# Designing a minibinder against a HAD domain protein

The target is a HAD domain-containing protein from Citricoccus nitrophenolicus. The site is mostly loops, including those around target D12, W73, Y105 and T132, bordered by helices and a strand surface carrying Y41, M44 and I46.

Target sequence: MAKELTVYLDIDGTLLPLPNEGDPLPPEQGGWRGGYSILAYGSMPIPYAPELIDRLNALEASGRVRFHWSTSWQPHLSKDVAELLGLDGVGWPALVPKQGQALAYSWKLAAIARDQAGRRPAGKFVWLDDDTYRSSAAREWVEQVGGHWISPPPASGILPAHVELIERLAGTLDV

Starting binder: ETVKEKEKEMKRFEPIIDAFLQGMQKGDREKAIKYLKEFKEKATTEFAKRELRRLIREFIFKFS

The predicted pose of the binder on its target:
Amino acid sequence: MAKELTVYLDIDGTLLPLPNEGDPLPPEQGGWRGGYSILAYGSMPIPYAPELIDRLNALEASGRVRFHWSTSWQPHLSKDVAELLGLDGVGWPALVPKQGQALAYSWKLAAIARDQAGRRPAGKFVWLDDDTYRSSAAREWVEQVGGHWISPPPASGILPAHVELIERLAGTLDV
Amino acid sequence: ETVKEKEKEMKRFEPIIDAFLQGMQKGDREKAIKYLKEFKEKATTEFAKRELRRLIREFIFKFS
Repeated sequence: MAKELTVYLDIDGTLLPLPNEGDPLPPEQGGWRGGYSILAYGSMPIPYAPELIDRLNALEASGRVRFHWSTSWQPHLSKDVAELLGLDGVGWPALVPKQGQALAYSWKLAAIARDQAGRRPAGKFVWLDDDTYRSSAAREWVEQVGGHWISPPPASGILPAHVELIERLAGTLDV
Repeated sequence: ETVKEKEKEMKRFEPIIDAFLQGMQKGDREKAIKYLKEFKEKATTEFAKRELRRLIREFIFKFS
């Protein structure tokens, strides 16, 4: 079964909530029935939603979604996060900046565009990243090429409605 | 704040963040700490403070 949807996934503020200073930890109601749990990593509490992990694992198991890490985190760190969370994302390719390109945030648009240009046939994609509303060029490009961007609130990360949209685009139902 | 305002602030801090990420990429803990401290001193807006928290979380993951 050919994968028909590519999801470019960020970590901070997307997979993992990034609450503001003073916000509750774990985040309050984010629409997840089971709420959030906390991983203690050194001195840092890392909130996450276990139901989100289950939903992403179901999408991976469906064979209809191709995930790529699209994050400033180095690829081996993305693997470590996946292992800590029980997310089946260890094998996901990571987009990286080209040699000589700045490592700060602006590289993602070029990397995603290159990945999309190399696909045969061209497919649908979702750019799932809380940073996309901070880049007018990225928003304009996604609209021009008919892609889908989903920009979660950073304090909550991905919410159930975001997963529901991805499920609709991938054509996945209860499996 | 507008998308343009956030882009302008991001561009202002991009060199410091880039230097931090170069330190991270090379495993150079001292360089990464140097540029985190520089960013912390300059990150006065709520937007920049959130970006600081983002970088600190990545740093702790790498070096813990």

The 64-residue binder meets the site with helices 1 and 3. Each candidate makes one swap in the running best. All structures and binding outcomes here are computed, not measured.

## D18S

By the model's reckoning, the D18S variant is a weaker binder than the running best. In helix 1, binder D18 hydrogen-bonds to the backbone of target L103 and A104. Serine loses those bonds and only grazes target A102, probably because it is too short.

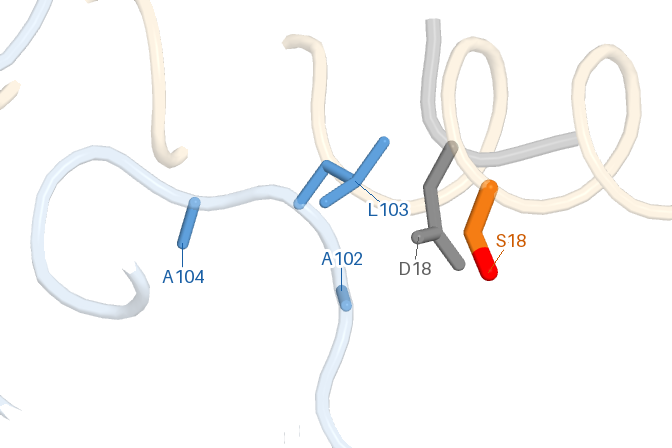
Binder D18S beside target A102, L103 and A104, with the old side chain gray, the new one orange and target residues blue. Throughout, dashed lines are the polar contacts of just the one model drawn; only those that persist from model to model count as bonds in the text.

## D18I

D18I is predicted to weaken binding. Isoleucine rests against target L103, but its hydrocarbon side chain cannot form aspartate's hydrogen bonds. Nonpolar contact appears to be a poor substitute here.

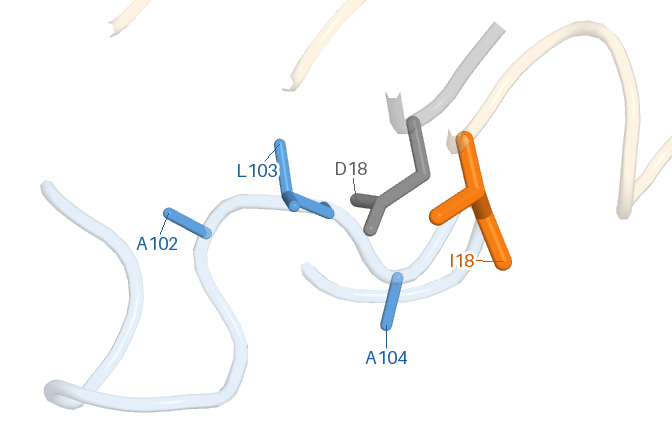
Binder D18I with target A102, L103 and A104.

## R50N

With R50N, the binder is expected to bind about as tightly. Binder R50, in helix 3, lies against target L18 and P154, while asparagine just brushes L18. Binder R53 picks up contact with target L18, which may compensate. R50 stays.

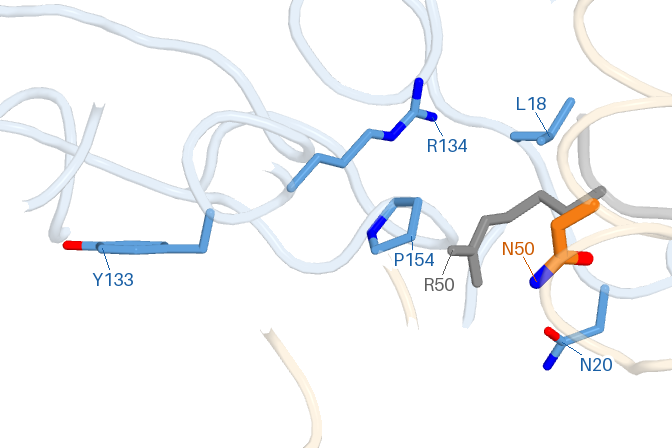
Binder R50N with target L18, N20 and P154.

## E58D

With E58D present, the binder's modelled hold on the target loosens. Binder E58, in helix 3, hydrogen-bonds to target S72 and leans on W73. The shorter aspartate bonds to W73 instead and sits near the like charge of target D12. Losing the reach to S72 is a plausible cause.

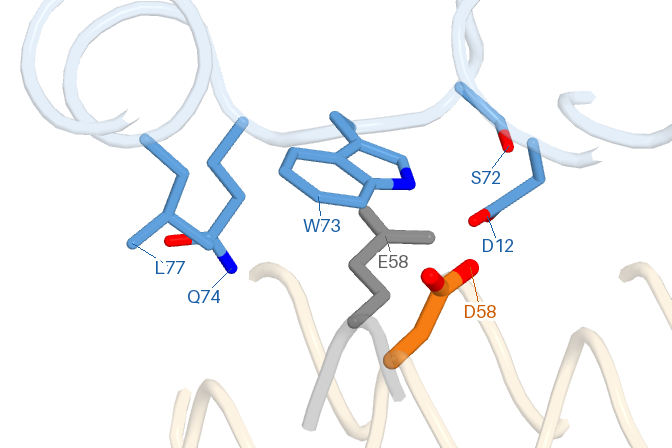
Binder E58D with target D12, S72 and W73.

## Q22L

The model rates the Q22L variant as about as good a binder as the running best. At this helix 1 position, glutamine and leucine both touch target L103, so the extra hydrophobicity seems to add little. Q22 stays.

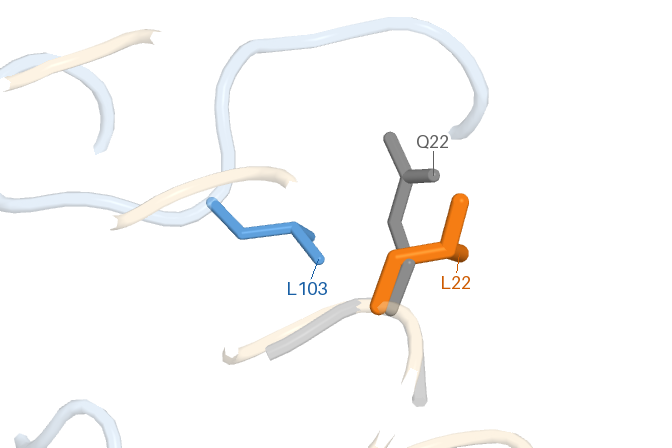
Binder Q22L beside target L103.

## R54H

The computed effect of R54H is to weaken binding. Binder R54, in helix 3, hydrogen-bonds to the backbone of target D12 and forms a salt bridge with D130. Histidine still touches target D12 and L18 but makes neither polar link. Being shorter and mostly uncharged, it probably suits this acidic patch less well.

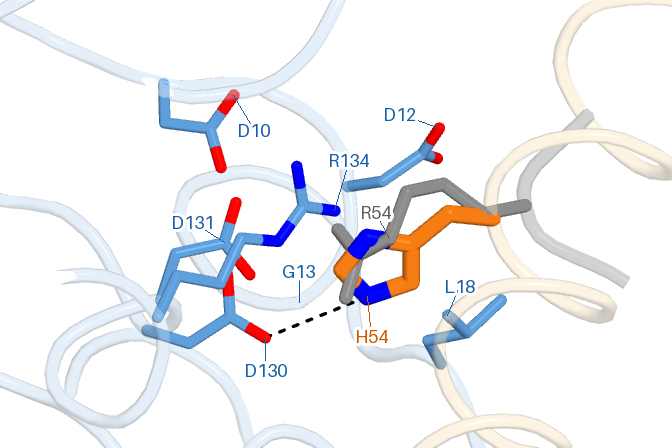
Binder R54H with target D12, L18 and D130.

## E51R

With E51R, the binder is expected to bind less tightly. Binder E51, in helix 3, hydrogen-bonds to target Y105. Arginine replaces that bond with simple contact and adds a salt bridge to target D131, while binder R53 and F61 lose their bonds to target P19 and Y41. The new charge pair apparently does not repay these losses.

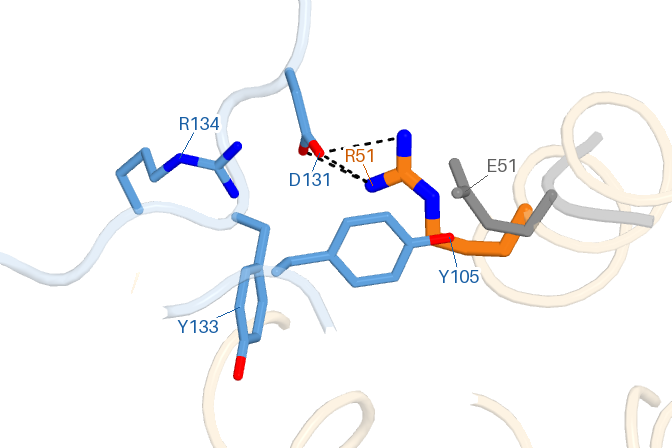
Binder E51R with target Y105 and D131.

## M10Q

Once M10Q is present, the binder's hold is predicted to tighten. Binder M10, in helix 1, lies against target Y105. Glutamine keeps that contact, and its amide adds a hydrogen bond to the backbone of target T132. Binder E51 also settles against Y105. These gains seem to outweigh hydrogen bonds lost to target D12, Y41 and Q74. This candidate becomes the running best, and Q10 is carried forward.

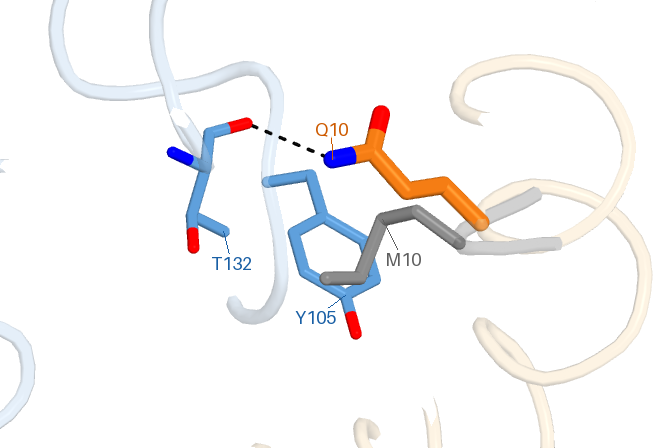
Binder M10Q with target Y105 and T132.

## I60L

By the model's reckoning, the I60L variant binds about as well as the running best. Both isomers rest on target M44 from helix 3, suggesting that this nonpolar contact is insensitive to where the side chain branches. I60 stays.

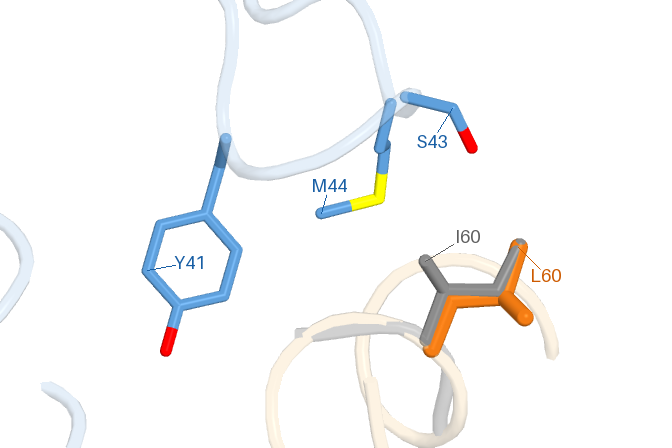
Binder I60L with target Y41, S43 and M44.

## M24S

M24S is predicted to weaken binding greatly. In the running best, binder M24 in helix 1 only skims target Q74, and serine makes no lasting contact. Yet the binder moves on the target: Q10 loses target Y105 and T132, and E7 loses its bond to the S136 backbone. The residue's own contacts do not explain so large an effect. Methionine may support the binder's fold or orientation.

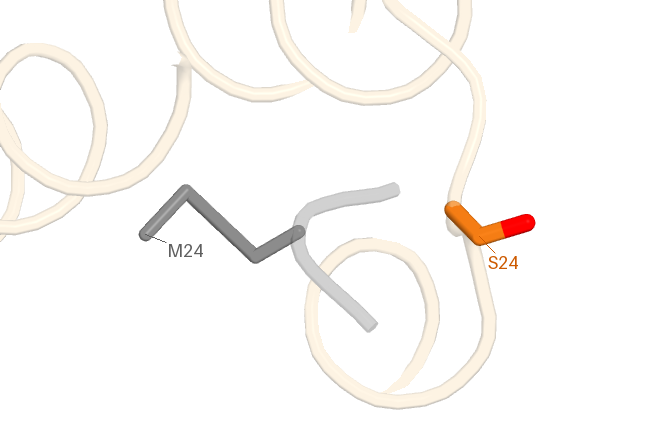
Binder M24S, with the earlier binder superimposed on the new model and no target residue near enough to draw.

## E7Q

With E7Q, the binder is expected to bind about as tightly. Binder E7, in helix 1, hydrogen-bonds to the backbone of target S136, whereas glutamine only brushes the R134 to S136 stretch. Gains elsewhere, including a bond from the binder's F61 backbone to target Y41, may offset the loss. E7 stays.

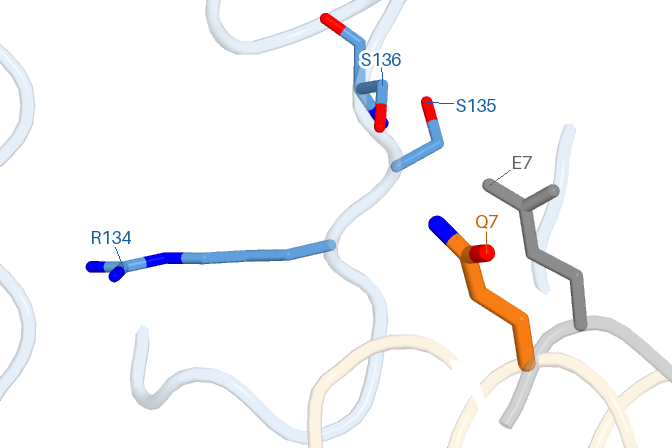
Binder E7Q with target R134, S135 and S136.

## Q22I

With Q22I in place, the modelled hold stays about the same. Binder Q22 now makes only glancing contact with target L103, and isoleucine does likewise. The position seems peripheral, and Q22 is kept.

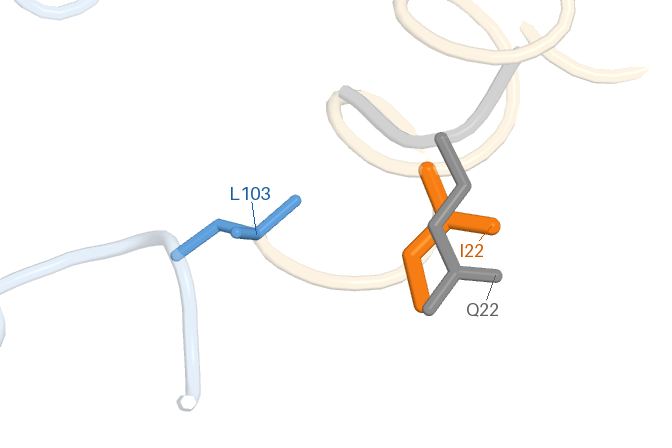
Binder Q22I beside target L103.

## L21F

The model rates the L21F variant as a stronger binder than the running best. Binder L21, in helix 1, contacts target L103. Phenylalanine keeps this contact and also reaches target S72, so its larger ring plausibly fills space between two target loops. This candidate, carrying Q10 and F21, becomes the running best.

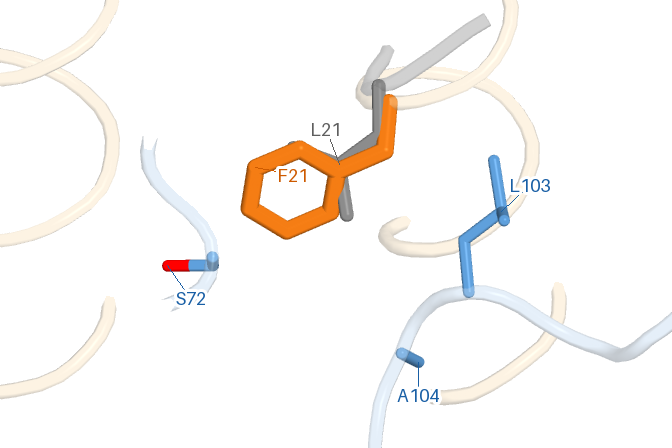
Binder L21F with target S72, L103 and A104.

## E58G

The computed effect of E58G is weaker binding. Glycine gives up the hydrogen bond to target S72 and nearly all contact with W73, and it may also destabilize the helix. Binder E58 itself now lies near target D12, but removing that like charge is evidently not enough to compensate. As with aspartate, the loss of the S72 bond fits the result.

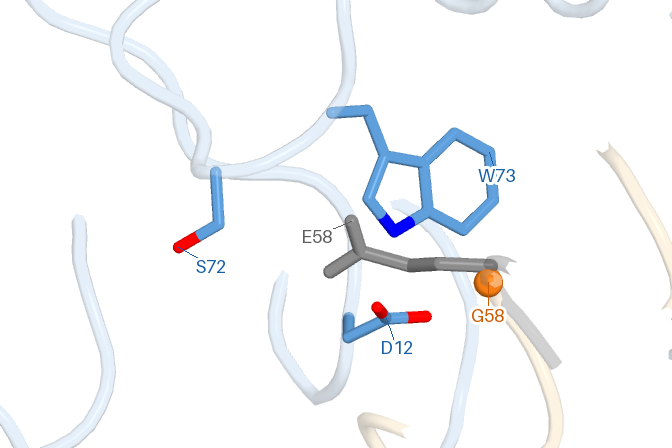
Binder E58G with target D12, S72 and W73.

## Q22K

With Q22K, the binder is expected to bind about as tightly. Lysine lies more fully against target L103 than glutamine does, but finds no charged partner. The position appears to accept polar, nonpolar and positive side chains alike. Q22 remains.

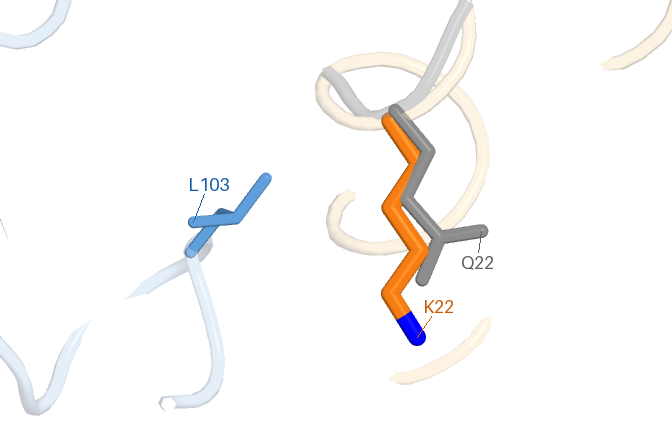
Binder Q22K beside target L103.

## R57Y

With R57Y present, the predicted hold is essentially unchanged. Binder R57, in helix 3, forms a salt bridge with target D12 and hydrogen-bonds to the backbone of L16 and P17. Tyrosine gives these up, keeps contact with target L16 and L18, and adds M44 and W73. Broader packing seems to balance the lost polar links. R57 stays.

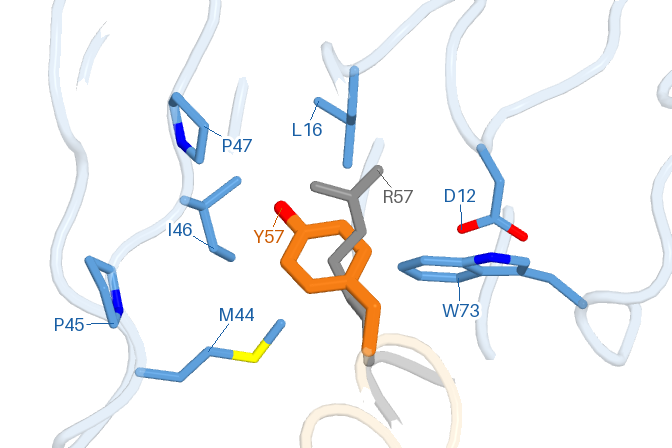
Binder R57Y with target D12, L16, M44 and W73.

## D18Y

By the model's reckoning, the D18Y variant is a weaker binder than the running best. Tyrosine rests on target A102 but loses aspartate's hydrogen bond to the L103 backbone. Small, branched and aromatic replacements all lose that bond, which suggests it is what aspartate contributes.

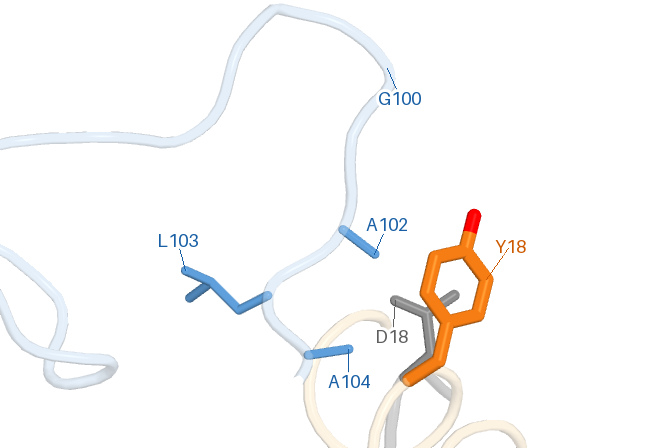
Binder D18Y with target A102, L103 and A104.

## The final design

The best design overall combines M10Q and L21F. It is predicted to bind far better than the starting binder, and its modelled interface is confident.

Final binder: ETVKEKEKEQKRFEPIIDAFFQGMQKGDREKAIKYLKEFKEKATTEFAKRELRRLIREFIFKFS

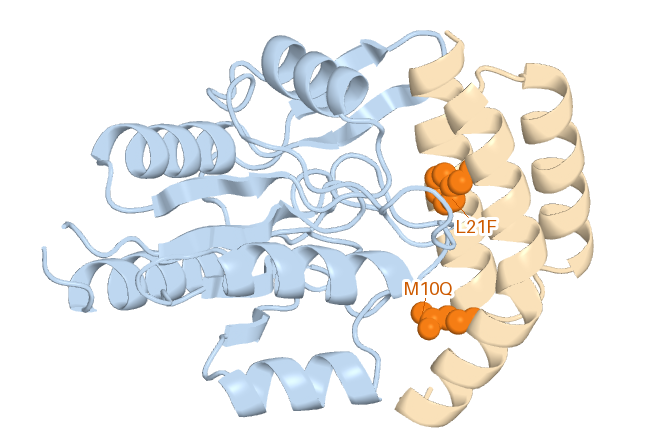
The final complex, with the target pale blue, the binder pale orange and the swapped side chains at positions 10 and 21 as orange spheres.

## What this target wants

On binder helix 1, the predictions favor side chains that bond to the target's loop backbone: glutamine at 10 for target T132, and aspartate at 18 for target L103. They also favor phenylalanine at 21, spanning target S72 and L103, and keeping methionine at 24 despite its slight contact.

On helix 3, they favor glutamate at 51 for target Y105, arginine at 54 beside target D12, and glutamate at 58, long enough to reach target S72. Position 57 accepts either arginine's polar links or tyrosine's packing. Binder F61 sits among target Y41, I46, W73, V81 and L84 and looks like a hydrophobic anchor, though no swap tests it.

Binder positions 7, 22, 50 and 60 tolerate the swaps tried. The predictions argue against replacing D18, shortening E58, reversing the charge at 51, and putting histidine at 54 or serine at 24.